The target is a bacterial DUF2470 domain-containing protein.

Target sequence: MAKKTLHTWEIDEIVQHMNEDHEDSLLLYARHHGGHTDAIEATLIDISQEACTLCIKALEGIKSVTIRLKRPVSDIKEAERGMVEMHFDALQGESFKSLERDLNAND

Starting nanobody (VHH) binder, numbered sequentially along the chain: QVQLQESGGGLVEAGGSLRLSCLGSGLTDTIFEMGWFRQAPGKEREFVASILNWFGSTNYADSVKGRFTISRDNAKNTVYLQMSSLKPEDTAVYYCAGATGRDFDVWGQGTQVTVSS

All structures and effects on binding described here come from computation, not from experiment.

The predicted binding outcome for F55T with T58N, compared with the starting design as parent, is a large loss. In the parent, Phe55 of the binder's CDR2 lies against target Ile14, His17, Met18, Ile76 and Glu80, and the backbone of binder Thr58 hydrogen-bonds to target Lys77. The mutant cannot be docked with confidence. Threonine is probably too small and polar to replace the ring, although the two substitutions cannot be judged separately.

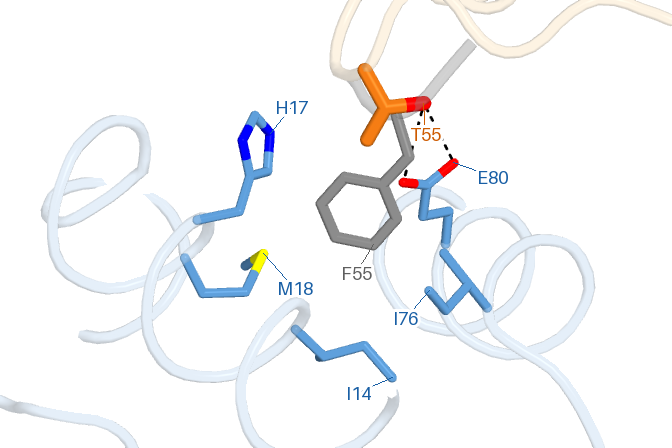
F55T near target Ile14, His17, Met18, Ile76 and Glu80, with the old side chain in gray, the new one in orange and target residues in blue. These views use one predicted model apiece and draw its polar contacts as dashes; the text follows the consensus of the predictions, so the two can differ.

Binding after L27Q with S57P is predicted to be weaker. Binder Leu27 only grazes target Ala105 and Asn106, whereas binder Ser57 rests on target Lys77 and hydrogen-bonds to Glu80 through both backbone and side chain. No reliable binding mode emerges for the mutant. Proline has neither a backbone NH nor a hydroxyl, making it the likelier cause, and the parent is retained.

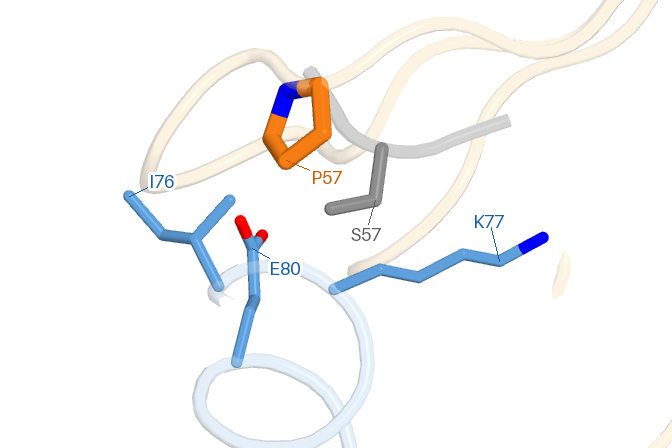
S57P beside target Ile76, Lys77 and Glu80.

The mutant carrying N53Y and N59Y is expected to bind far more tightly than the parent, and becomes the new parent. Binder position 53 only brushes target Glu80 with either residue. Asn59 has no persistent contact, but Tyr59 lies against target Lys77 and Arg81, whose long side chains offer an aromatic ring both hydrocarbon surface and positive charge. This is a plausible source of the gain, though this mutant alone cannot assign the credit.

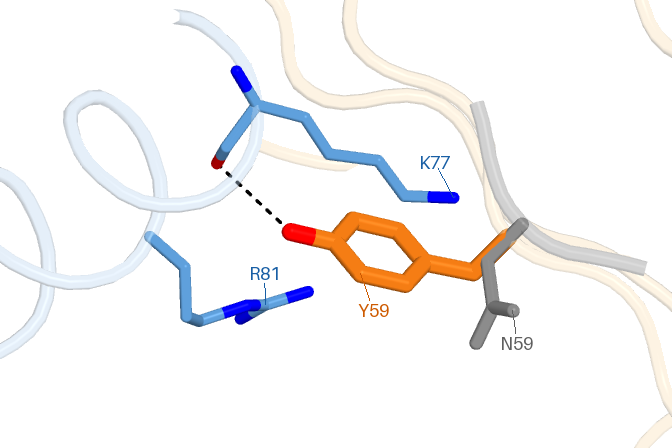
N59Y with target Lys77 and Arg81.

For W54F with F55Y, the computed outcome relative to the parent is a large loss of binding. Binder Trp54 contacts target Met18, His22, Glu80, Met83, Val84 and His87, and its backbone hydrogen-bonds to His17 and Glu80. With neighboring Phe55, it covers a substantially hydrophobic patch on the target's helices. Both replacements are aromatic, yet the mutant has no dependable placement, suggesting that ring size or polarity matters at one or both positions.

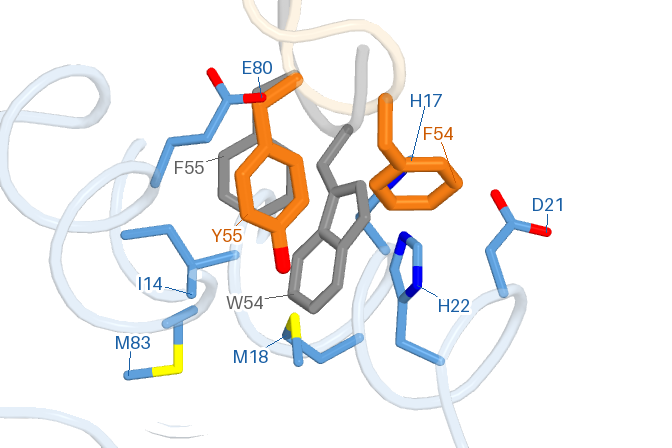
W54F and F55Y, laid onto the parent's pose, near target Ile14, His17, Met18, His22, Glu80 and Met83.

Modelled binding after G56V is much weaker. The backbone of binder Gly56 hydrogen-bonds to target Glu80, whereas Val56 makes only marginal contact with that residue. Glycine can adopt backbone angles that a branched residue cannot, so valine may distort the loop that presents Trp54 and Phe55 to the target.

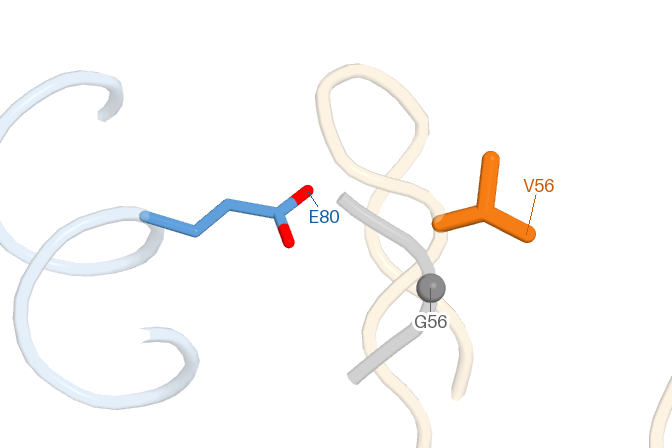
G56V next to target Glu80.

Combining W54L and Y59N gives a binder predicted to be far looser than the parent. Binder Leu54 keeps most of the tryptophan's contacts and adds a backbone hydrogen bond to target His22, but no longer reaches His87. Binder Asn59 merely skims target Lys77 and Arg81. Both substitutions shrink a side chain at the interface, and either could account for the loss.

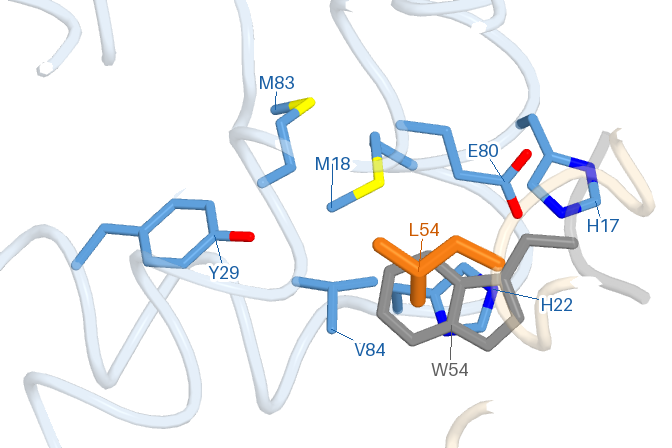
W54L among target His17, Met18, His22, Glu80, Met83 and Val84.

The expected effect of Y59A on binding, measured against the parent, is a large loss. Binder Ala59 makes no lasting contact with the target, so the packing of the tyrosine against target Lys77 and Arg81 disappears. Because this substitution is made alone, it supports a major role for Tyr59, even with Tyr53 still in place.

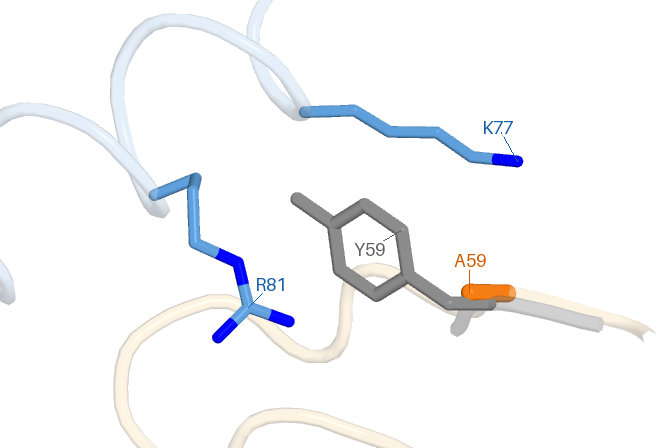
Y59A opposite target Lys77 and Arg81.

After Y53S, binding is computed to be weaker. Binder Ser53 gains a backbone hydrogen bond to target Glu80, which the tyrosine hardly touches, but the whole nanobody shifts. Binder Phe32 leaves target Phe88 for Glu80 and Arg81, binder Glu33 trades its salt bridge with Arg81 for one with Lys77, and binder Leu52 loses Arg81. Tyr53 may therefore help indirectly, by supporting the loop shape that sets the parent's orientation.

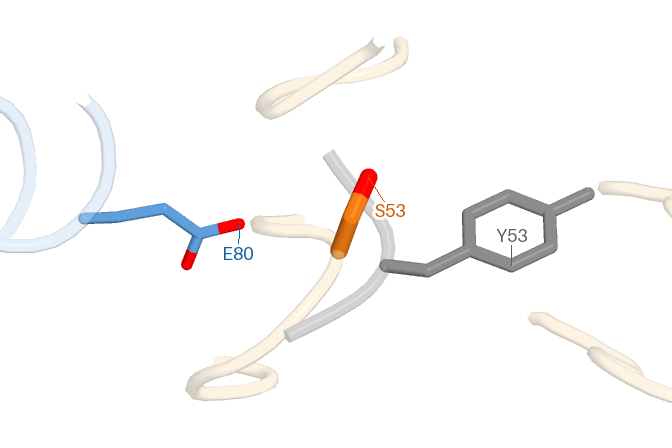
Y53S beside target Glu80.

The S57T mutant is predicted to bind much more loosely than the parent. Binder Thr57 loses the serine's hydrogen bonds to target Glu80 and its contact with Lys77, and only grazes Ile76. The nanobody shifts, with the same exchanges at binder Phe32, Glu33 and Leu52 as in Y53S. Threonine retains a hydroxyl, so its extra methyl group apparently prevents the close approach to Glu80 that serine achieves.

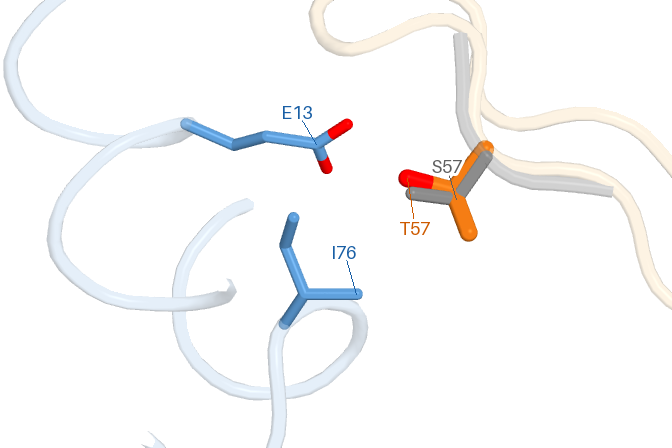
S57T near target Glu13 and Ile76, with the parent laid onto the mutant's pose.

With the parent as reference, the predicted binding outcome for S57R with G101S is a loss. Binder Arg57 gives up target Lys77 and Glu80, instead lying against Trp9 and forming a salt bridge with Glu13. Binder position 101 moves from the fringe of target Phe88 to that of Arg81. In this shifted pose, binder Asp29 and Thr30 take over Phe88, Phe32 moves to Arg81, and Glu33 and Leu52 lose Arg81. The new contacts do not appear to repay those surrendered.

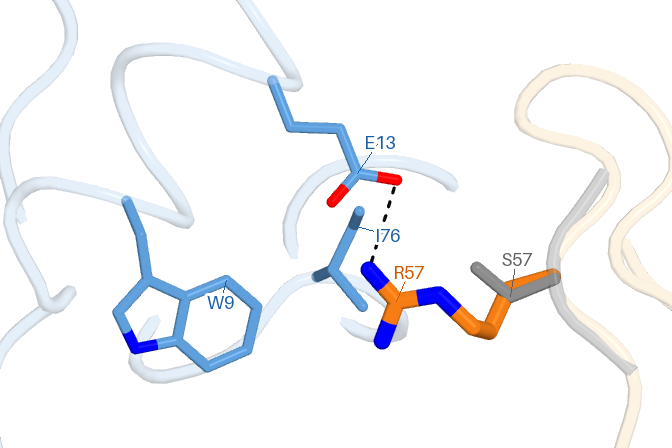
S57R near target Trp9, Glu13 and Ile76, with the parent laid onto the mutant's pose.

Binding after F55Y alone is expected to be much weaker. Binder Tyr55 keeps most of the phenylalanine's contacts and adds a hydrogen bond to the backbone of target Ile14, but loses contact with Met18. The hydroxyl may be costly to bury here, or may displace the ring from its best position. This substitution could by itself explain the decline seen when it is paired with W54F.

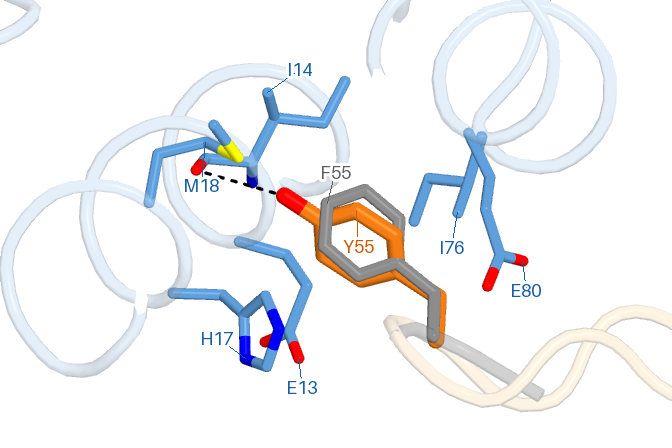
F55Y among target Ile14, His17, Met18, Ile76 and Glu80.

The F32H mutant is modelled as a tighter binder than the parent and is carried forward. This binder residue, in CDR1, lies against target Val84 and Phe88 both before and after the substitution, so the contacts do not explain the gain. One possibility is that histidine preserves flat ring packing while being better suited to partial exposure to water.

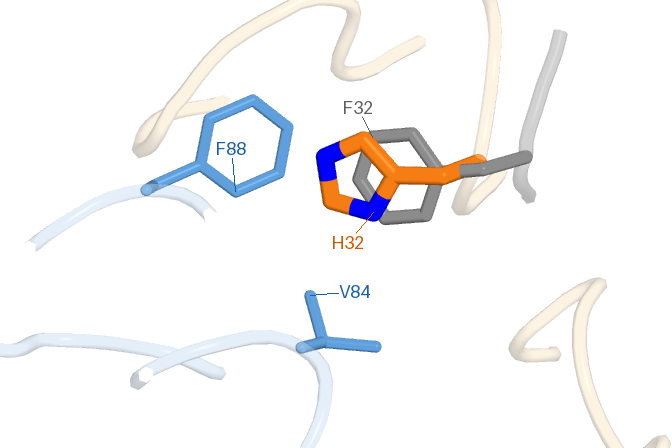
F32H against target Val84 and Phe88.

The computed binding outcome for F104L, compared with the parent that now carries His32, is a loss. Neither residue at this CDR3 position of the binder holds a steady contact with the target. Any effect is presumably indirect, perhaps through the packing of the loop against the rest of the nanobody.

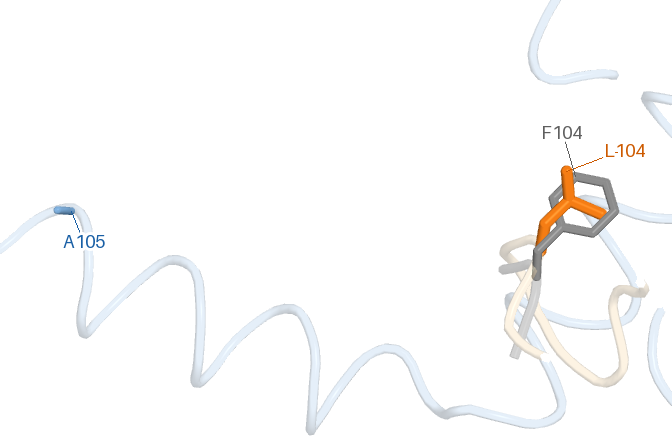
F104L with target Ala105.

Predicted binding after W54H with Y59T is much weaker, and the mutant's position on the target is uncertain. Histidine at binder position 54 offers less hydrophobic surface to target Met18, Met83 and Val84, while threonine at 59 is probably too short to lie along target Lys77 and Arg81. Their separate contributions are unresolved.

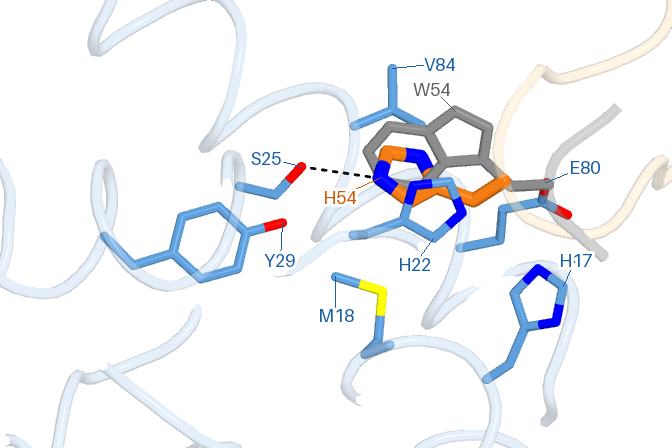
W54H near target His17, Met18, His22, Glu80 and Val84.

S50G together with G101D yields a binder expected to be far looser than the parent. Binder position 50 stays out of regular contact with the target, and position 101 stays at the edge of target Phe88. Elsewhere, the backbone hydrogen bonds from binder Gly56 to target Glu80 and from binder Thr58 to Lys77 are lost. Glycine at 50 might loosen CDR2, or the aspartate might be unfavorable near target Asp89, but neither explanation is tested alone.

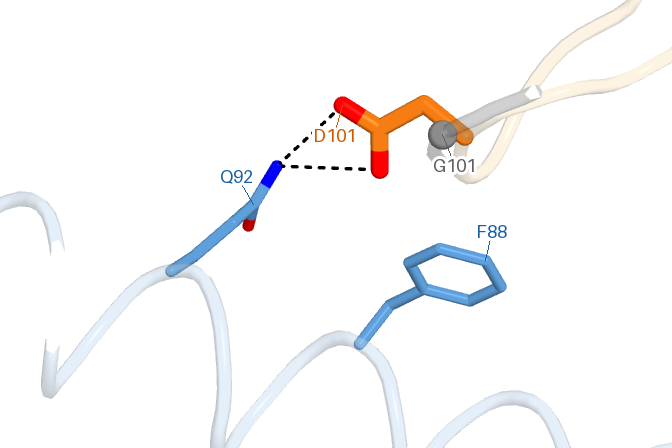
G101D near target Phe88 and Gln92.

For L52M, the predicted binding outcome against the parent is a gain, and this mutant becomes the parent. Binder Met52 keeps the leucine's contacts with target Glu80 and Arg81 and also reaches Val84, probably because its unbranched side chain is longer and more flexible. The backbone hydrogen bond from binder Gly56 to Glu80 is lost, so that bond alone does not seem essential.

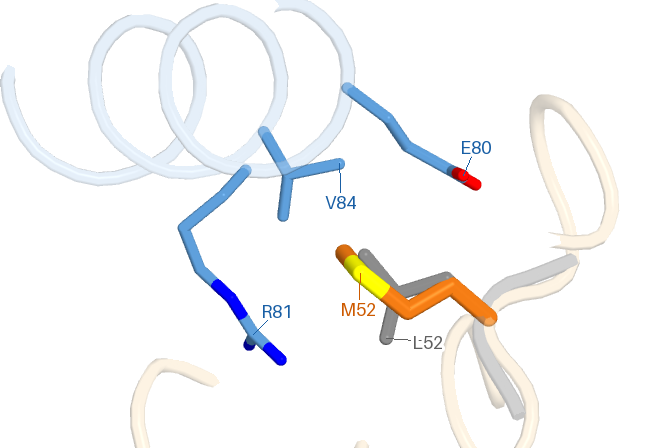
L52M with target Glu80, Arg81 and Val84.

Binding after W54L with S57L is computed to be much weaker, and no trustworthy pose is found. Leucine at binder position 54 has less surface than tryptophan to offer the patch around target Met18 and Val84. At position 57 it adds bulk and removes the hydroxyl that engages target Glu80. Both changes may contribute.

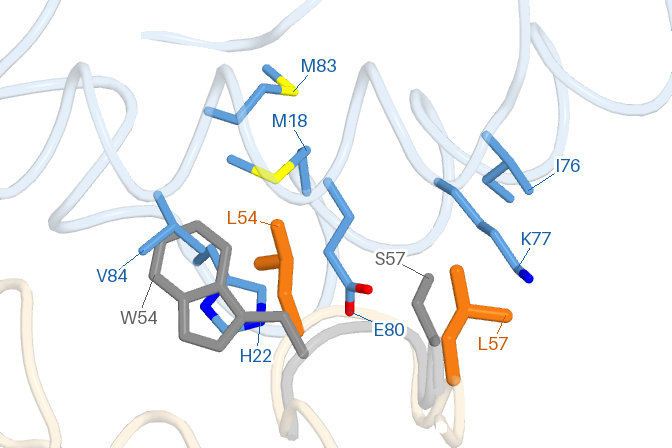
W54L and S57L near target Met18, His22, Lys77, Glu80, Met83 and Val84.

The mutant with Y59M and T100A is predicted to be a looser binder than the parent, which is kept. Binder Met59 still lies against target Lys77 but not Arg81, and binder Met52 loses target Val84. Binder position 100 remains peripheral to target Phe88. The result fits a preference for a broad ring at 59, although T100A may share responsibility.

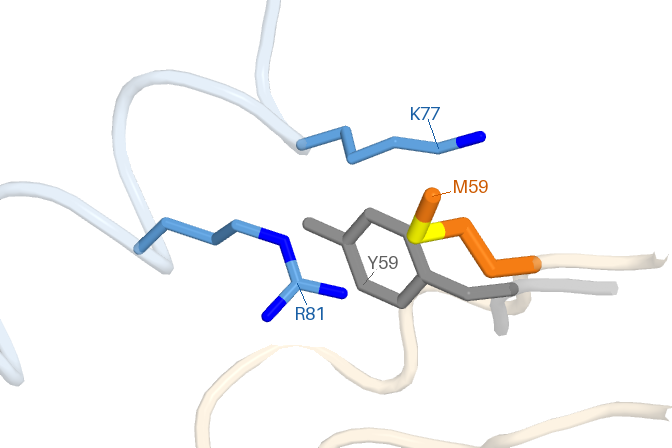
Y59M beside target Lys77 and Arg81.

The best design overall is the L52M parent, which differs from the start by F32H, L52M, N53Y and N59Y. It is predicted to bind far more strongly than the starting nanobody, with a confidently modelled interface.

Final sequence: QVQLQESGGGLVEAGGSLRLSCLGSGLTDTIHEMGWFRQAPGKEREFVASIMYWFGSTYYADSVKGRFTISRDNAKNTVYLQMSSLKPEDTAVYYCAGATGRDFDVWGQGTQVTVSS

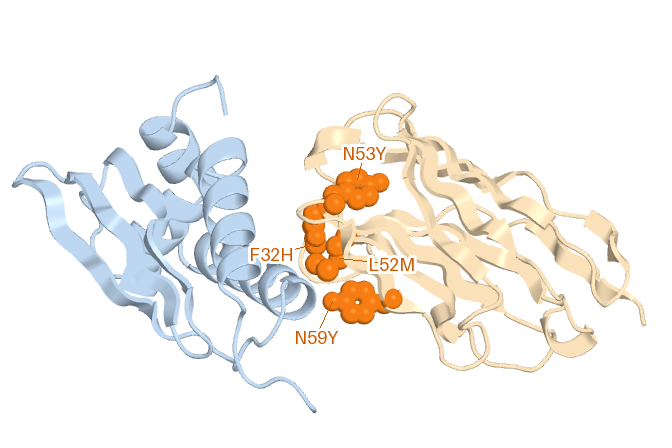
The final complex, with the target in pale blue, the binder in pale orange and the side chains that differ from the start as orange spheres.

The predictions favor a binder whose CDR2 sets large hydrophobic rings against the target's helices while hydrogen-bonding closely to target Glu80. Binder Trp54 covers the surface around target Met18, Met83, Val84 and His87, and binder Phe55 covers Ile14, His17, Met18 and Ile76. The case for phenylalanine is direct, since even tyrosine is disfavored, whereas tryptophan is only ever replaced alongside another substitution. The following positions favor small residues, Gly56 and Ser57, next to target Glu80, with the backbone of Thr58 engaging target Lys77.

Around this core, the models prefer tyrosine at binder position 59 to span target Lys77 and Arg81, methionine at 52 to reach Val84, and histidine at 32 against Val84 and Phe88. Salt bridges from binder Glu33 to target Arg81 and from binder Arg102 to target Asp89 are present in both the starting and final designs, though neither residue is varied. The predictions argue against added polarity at 55, branching or bulk at 56 and 57, and smaller side chains at 54 and 59. They also favor keeping binder Tyr53 and Phe104 despite their scant contact with the target, and caution that a new hydrogen bond or salt bridge need not help when it displaces the surrounding interface.